The target is an ABM domain-containing protein from Nitrosocosmicus.

Target sequence: MSENIHVRAEFLIKEDNVEQFKKLIREMSRAVEVNEPTTLVYQAYFNTDGTKCMVPETYVDSKAVISHNESDASKMILPKIFNIAKLNTLDVYGNPNNELKKLLVGFNSQIFNLYTGFSRKGE

Starting nanobody, numbered sequentially along the chain: QVQLQESGGGLVQAGGSLRLSCAVSGITLAFFPIYWYRQAPGKQRELVAIIFFADSKYYADSAKGRFTISRDNTKNTVYLQMDNLKPEDTAVYYCNAYGRGNDYWGQGTQVTVSS

Backbone model:
């Protein structure tokens, strides 16, 4: 049974903040890649004018999500991101444990439990 | 219907304190981040503070060390405690709830800080 947790965050960014947001999310992605081996995917995707950003994330399990939320990168960089962008949604796919569910309440997250499917790792 | 109502503004001398309230109805406060913004005459609206889930908080540089955001979910109300006020804090202060494509604003409360 997969313990993986997938997160989908959507940010809305005012036009004059787009370049700064790109700099911050790149900084976040690099910090997570270097320091957080239990975060398997952390990617940022922009619409055409850069005013919407989707951030798909994959964690090995619920503890990894909580560790990322408490990380130095999150403590230092997320406040700067929230200063220039609004978090529209943060939704979760998988089977979060009770500790993670409590965390997700504050984001008004929808939780979608795993029913079926597979993940194919790069060969 | 969703309503946000600010209160607690007024006239205060520099160095003084005010506590703003944002009373929320029509949504469950615990499920939305709440933002405080301010807008001085002739300036763009700027972020002051945010309160997130489990009382995670963010402050703009202008507010750090002087302002404290908090919430009382039993009263569905968010507070902004403003200490050591300066004339440059003079503005209309707005609370805002945003999420899932919904952007709710209060009418604002005036804060005036005299020298």
């Amino acid at each position: 049974m997969s313990e993986n947790i997938h997160v989908r965050a959507e940010f809305l960014i005012k036009e004059d903040n787009v370049e700064q947001f790109k700099k911050l999310i790149r900084e976040m992605s690099r910090a997570v890649e270097v320091n957080e081996p239990t975060t398997l995917v952390y990617q940022a995707y922009f619409n055409t004018d850069g005013t919407k950003c989707m951030v798909p994330e994959t964690y090995v399990d619920s503890k990894a999500v909580i560790s990322h939320n408490e990380s130095d990168a999150s403590k230092m960089i997320l406040p700067k991101i929230f200063n220039i962008a609004k978090l529209n949604t943060l939704d979760v796919y998988g089977n979060p444990n009770n500790e993670l569910k409590k965390l997700l309440v504050g984001f008004n997250s929808q939780i979608f439990n795993l029913y079926t499917g597979f993940s194919r790792k790069g060969e | 219907q969703v309503q946000l109502q600010e209160s607690g503004g007024g006239l205060v001398q520099a160095g003084g304190s005010l506590r703003l309230s944002c009373a929320v109805s029509g949504i469950t406060l615990a499920f939305f981040p709440i933002y405080w913004y301010r807008q001085a005459p002739g300036k763009q609206r700027e972020l002051v503070a945010i309160i997130f889930f489990a009382d995670s908080k963010y402050y703009a540089d202008s507010a750090k060390g002087r302002f404290t955001i908090s919430r009382d979910n039993t009263k569905n109300t968010v507070y902004l405690q403003m200490d050591n006020l300066k004339p440059e804090d003079t503005a209309v202060y707005y609370c805002n709830a945003y999420g899932r494509g919904n952007d709710y604003w209060g009418q604002g409360t005036q804060v005036t800080v005299s020298s």

All structures and binding changes here are computed predictions, not laboratory measurements.

Q: The binder's Ala30, in CDR1, grazes target Val105 and Gly106, while Ala54, in CDR2, has no steady contact. What do Ala30 to Ile and Ala54 to Asp do?

A: Predicted binding is much weaker, so the starting design remains the incumbent, the best so far. No reliable pose emerges to show why.

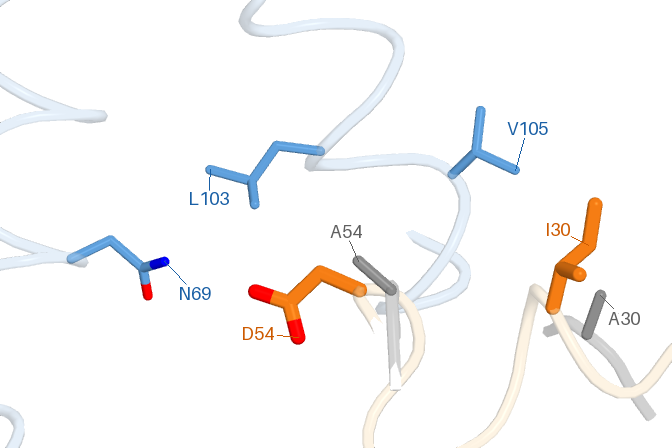
Ala30 to Ile and Ala54 to Asp near target Asn69, Leu103 and Val105, with old side chains gray, new ones orange and target residues blue. Each close-up shows one of several predicted models, with close polar atoms joined by dashes; the text goes by what most predictions agree on, which may be fewer bonds.

Q: What if Ala30 to Ile comes with Pro33 to Gln, replacing a CDR1 proline that brushes target Gly106?

A: The calculation strongly disfavors the pair and cannot place the binder confidently. Ile30 is a shared suspect in both steps, but neither isolates it.

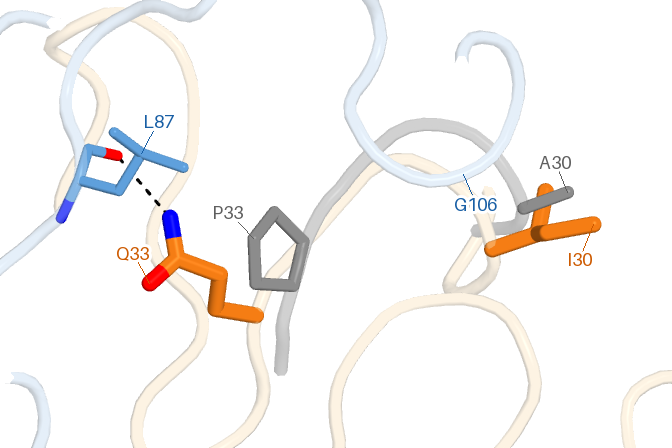
Pro33 to Gln and Ala30 to Ile near target Leu87 and Gly106.

Q: The binder's Tyr35 rests on target Lys86. In CDR3, Arg100 forms a salt bridge with target Asp91, lies against Thr89 and Gln110, and hydrogen-bonds to Asn88 and Asn108. How do Tyr35 to Asn and Arg100 to Asn fare?

A: The predicted effect is strongly negative, with no dependable pose. Short, neutral asparagine cannot replace the salt bridge, though losing the tyrosine ring may also matter.

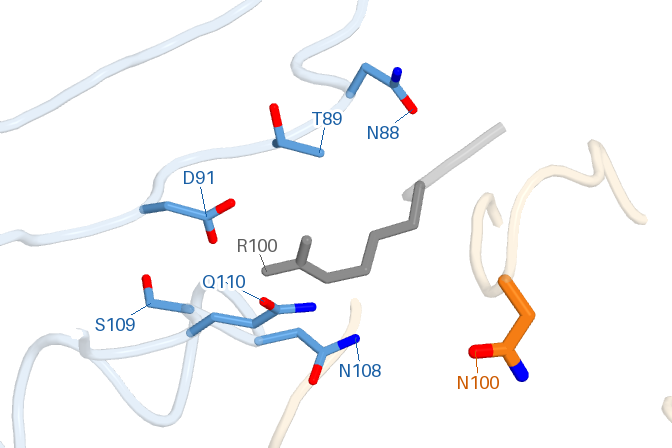
Arg100 to Asn, overlaid on the incumbent's pose, near target Asn88 and Asp91.

Q: The binder's Phe32 lightly touches target Asn108. What about Phe32 to Leu with Arg100 to Lys?

A: This is expected to be a much weaker binder, and its placement is uncertain. Lysine keeps the charge, so arginine's reach and shape, the ring at 32, or both probably matter.

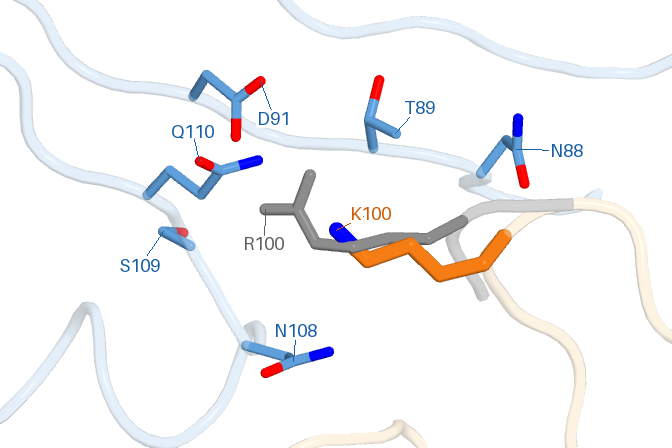
Arg100 to Lys near target Thr89, Asp91 and Gln110.

Q: In CDR2, Phe52 leans on target Phe82, and in CDR3, Gly99 skims target Asn88. What follows from Phe52 to Leu and Gly99 to Lys?

A: The pair is predicted to be very harmful. Without a trustworthy pose, the cause stays open.

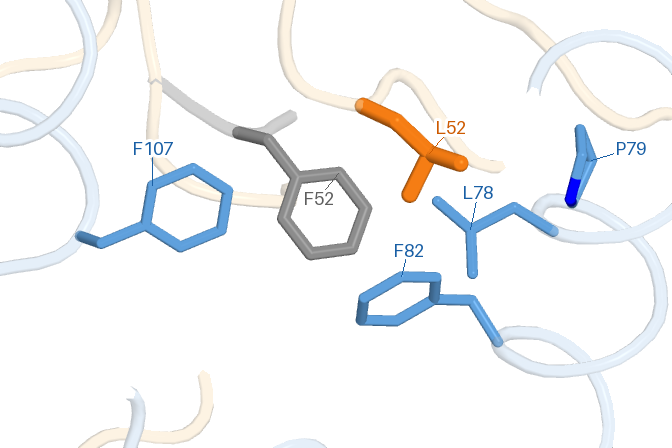
Phe52 to Leu near target Phe82 and Phe107.

Q: The binder's Phe32, Tyr35, Phe52 and Arg100 face target Asn108, Lys86, Phe82 and Asp91, respectively. How does it fare with Phe32 to His, Tyr35 to Glu, Phe52 to Met and Arg100 to Gln?

A: Predicted binding is far weaker, and the pose is unresolved. Giving up aromatic packing and a salt bridge together is a plausible cause.

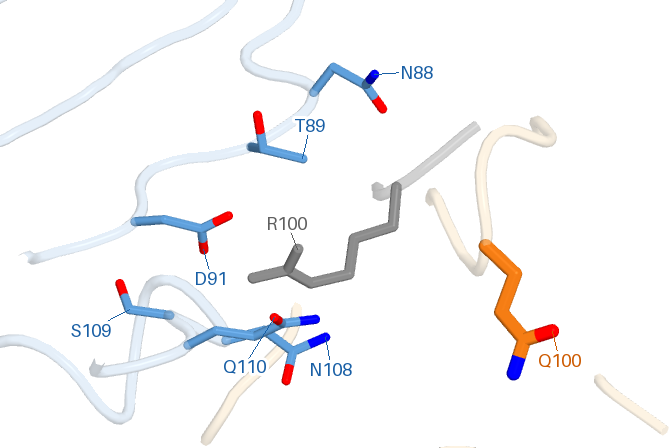
Arg100 to Gln, overlaid on the incumbent's pose, near target Asp91 and Gln110.

Q: The binder's Phe31 sits against target Val105, while its Lys57 has no steady partner. What comes of Phe31 to Arg, Phe32 to Tyr, Phe52 to Ile and Lys57 to Ala?

A: The calculation favors the set, and all four enter the incumbent. Arg31 hydrogen-bonds to target Asn108, including backbone to backbone, and Ile52 meets Gly106 and Phe107 instead of Phe82. The binder's Tyr32 makes only glancing contact and Ala57 nothing steady, while its Leu47 and Tyr58 gain hydrogen bonds to target Asn83 and Asn69. A better fit along target residues 106 to 108 may explain the gain, but no single mutation can be credited.

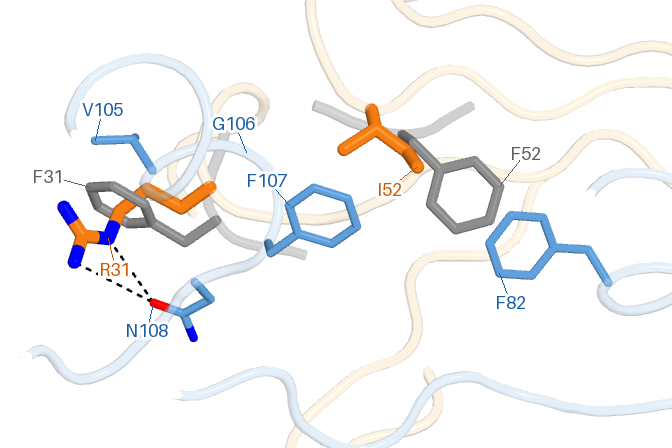
Phe31 to Arg and Phe52 to Ile near target Phe82, Gly106, Phe107 and Asn108.

Q: With the binder's Ile52 against target Gly106 and Phe107, what does Ile52 to Tyr do?

A: The predicted effect is negative, so isoleucine stays. Tyr52 turns to target Phe82, as phenylalanine did, and hydrogen bonds from Arg31 to target Asn108 and from Leu47 to target Asn83 disappear. A compact, branched side chain seems to fit here better than a large ring.

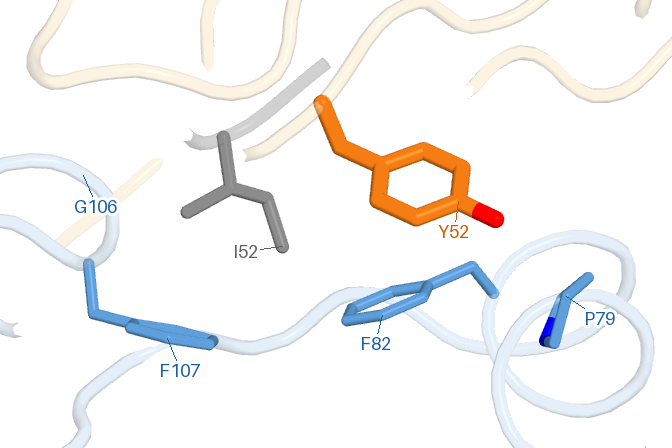
Ile52 to Tyr near target Phe82, Gly106 and Phe107.

Q: The binder's Gly99 just reaches target Leu87 and Asn88. What happens with Gly99 to Arg?

A: Predicted binding is stronger, and Arg99 joins the incumbent. It lies against target Asn108, as Arg31 now does, although Arg100 loses its hydrogen bond there. The long side chain probably covers surface that glycine leaves bare. The earlier lysine at 99 came with Leu52 in a different background, so it offers no clean comparison.

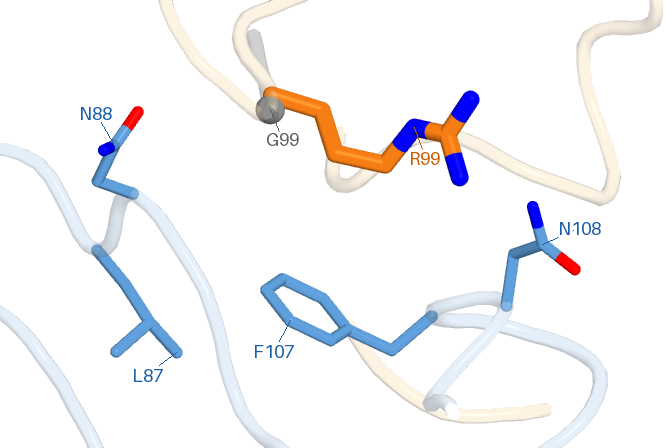
Gly99 to Arg near target Asn88, Phe107 and Asn108.

Q: In CDR2, Ser56 and Tyr58 both hydrogen-bond to target Asn69, and the tyrosine covers the target's helical Ser74, Lys75, Leu78 and Pro79. What about Ser56 to Arg with Tyr58 to Gly?

A: The step is heavily disfavored by the calculation and gives no reliable pose. Removing the ring likely strips away broad packing, though arginine may also fit poorly.

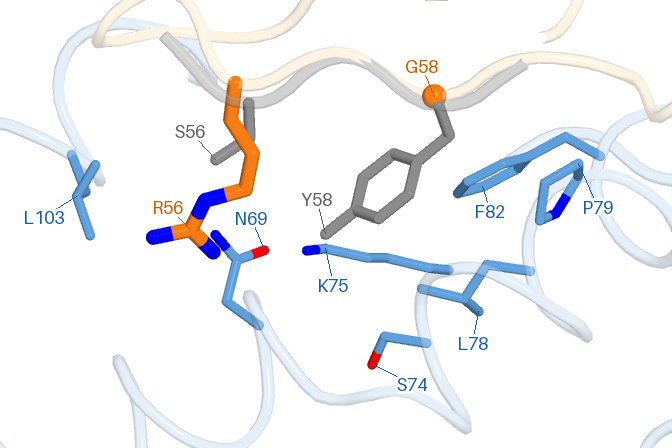
Tyr58 to Gly and Ser56 to Arg, overlaid on the incumbent's pose, near target Asn69, Leu78 and Pro79.

Q: The binder's Ala54 now shares a backbone hydrogen bond with target Leu103, and its Asn96 bonds to target Lys86. What results from Arg31 to His, Ala54 to Glu, Tyr58 to Lys and Asn96 to Glu?

A: A much weaker binder is expected, with no clear placement. Losing Tyr58 again is suggestive, but the other mutations confound the reading.

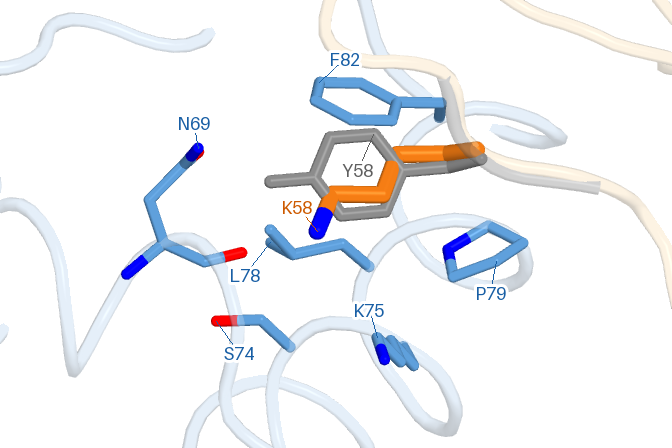
Tyr58 to Lys, overlaid on the incumbent's pose, near target Asn69, Lys75 and Pro79.

Q: The binder's Tyr35 now contacts target Phe82 and Lys86. How does Tyr35 to Pro fare?

A: It is predicted to be very harmful. Pro35 makes no steady contact, and Arg99 no longer rests on target Asn108. The missing ring may be responsible, or proline, which lacks a backbone hydrogen-bond donor, may disturb the binder's strand.

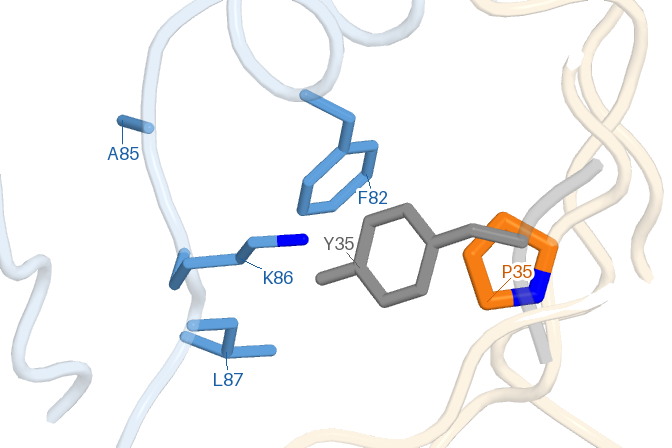
Tyr35 to Pro near target Phe82 and Lys86.

Q: The binder's Phe53 nestles among target Asn69, Leu90, Leu103, Leu104 and Phe107, while its Asp103 grazes target Lys86. What do Ala30 to Leu, Phe53 to Trp, Arg100 to Gly and Asp103 to Asn do?

A: The predicted effect is sharply negative, and no credible pose results. Glycine cannot form the salt bridge to target Asp91, and tryptophan may crowd its site, but neither effect is isolated.

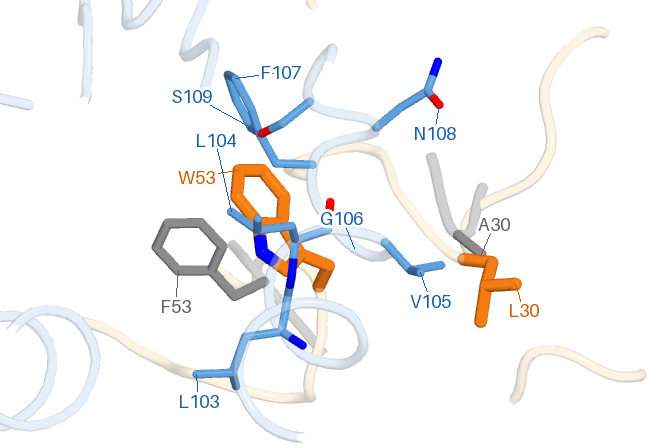
Phe53 to Trp and Ala30 to Leu, overlaid on the incumbent's pose, near target Leu103, Val105 and Phe107.

Q: With the binder's Phe53 in that largely hydrophobic patch and Ser56 bonded to target Asn69, what follows from Phe53 to Tyr and Ser56 to Asn?

A: Predicted binding is much weaker. Asn56 keeps the hydrogen bond, but Tyr53 contacts only target Leu103, and Ala54 loses its backbone bond to that residue. The added hydroxyl may be costly to bury among the leucines.

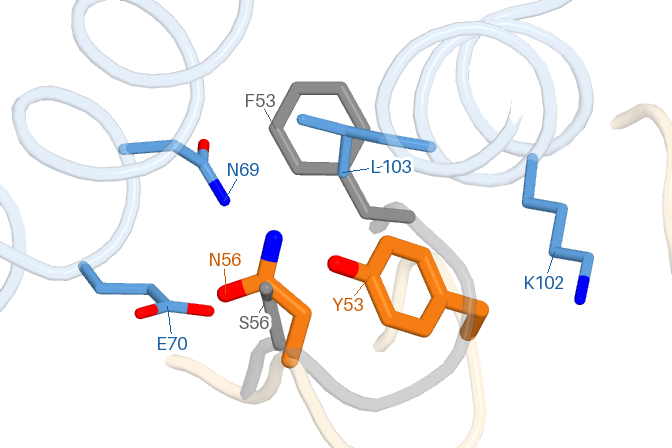
Phe53 to Tyr and Ser56 to Asn near target Asn69 and Leu103, with the old binder overlaid on the new pose.

Q: From the same contacts, what follows from Phe53 to Ser and Ser56 to Leu?

A: The calculation strongly favors the pair, and both enter the incumbent. Ser53 only brushes target Leu103, but Leu56 settles against Asn69, Leu103 and Phe107, and the binder's Asp103 regains a salt bridge with target Lys86. Leucine appears to take over part of the hydrophobic patch, perhaps using room that serine frees, so the mutations may depend on each other.

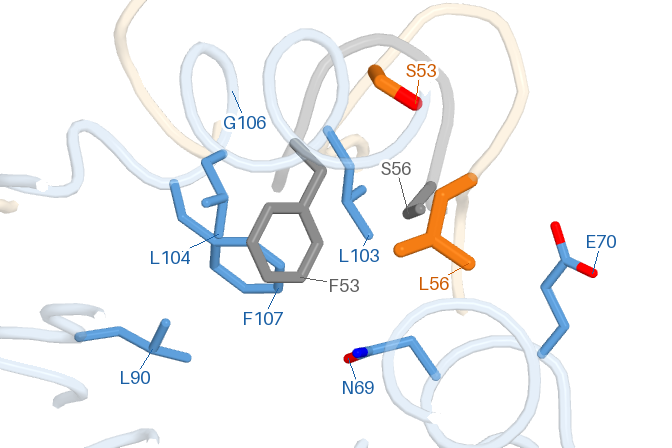
Phe53 to Ser and Ser56 to Leu near target Asn69, Leu103 and Phe107.

Q: The binder's Tyr59 skims target Lys75 and Pro79, while its Tyr35, Ile52 and Arg100 still meet target Phe82, Phe107 and Asp91. What about Tyr35 to Thr, Ile52 to Pro, Tyr59 to Ala and Arg100 to Ser?

A: The variant is expected to bind far more weakly, so the incumbent stands. Ser100 keeps the backbone pairing with target Asn88 but loses Asp91, Thr89 and Gln110. Thr35 has no steady contact, and Pro52 retains only target Phe107. These lost side-chain interactions probably add up.

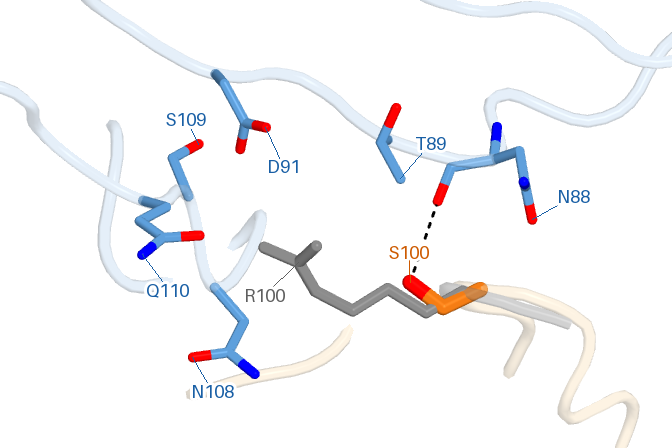
Arg100 to Ser near target Asn88, Thr89, Asp91 and Gln110.

The best design overall, predicted to bind far more strongly than the start, carries Phe31 to Arg, Phe32 to Tyr, Phe52 to Ile, Phe53 to Ser, Ser56 to Leu, Lys57 to Ala and Gly99 to Arg.

Final sequence: QVQLQESGGGLVQAGGSLRLSCAVSGITLARYPIYWYRQAPGKQRELVAIIISADLAYYADSAKGRFTISRDNTKNTVYLQMDNLKPEDTAVYYCNAYRRGNDYWGQGTQVTVSS

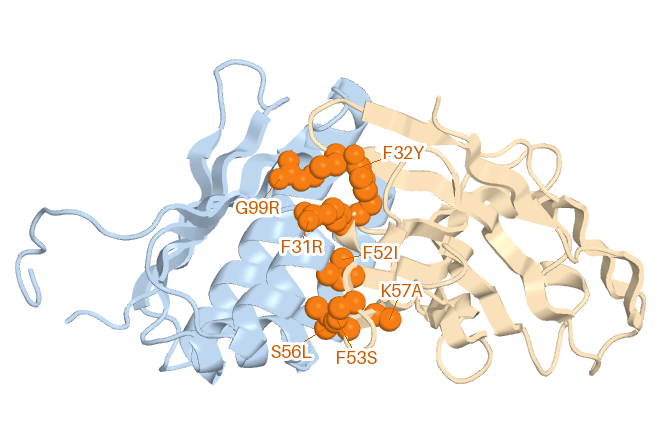
The final complex, with the target pale blue, the binder pale orange and side chains that differ from the start as orange spheres.

The predictions favor a binder that combines hydrophobic packing with a polar CDR3. For packing, they favor tyrosine at 35 against target Phe82, branched isoleucine at 52 against Gly106 and Phe107, leucine at 56 against Leu103 and Phe107 alongside a small serine at 53, and tyrosine at 58 spanning Asn69 and the nearby helix. For polar contacts, they favor arginines at 31 and 99 by target Asn108, arginine at 100 for Asp91, tyrosine at 98 and the CDR3 backbone along Asn88, and aspartate at 103 for Lys86.

They disfavor proline at binder position 35 and tyrosine at 52. On the less direct evidence of combined mutations, they also argue against replacing Arg100 or Tyr58, enlarging Ala30, or putting a bigger ring at 53.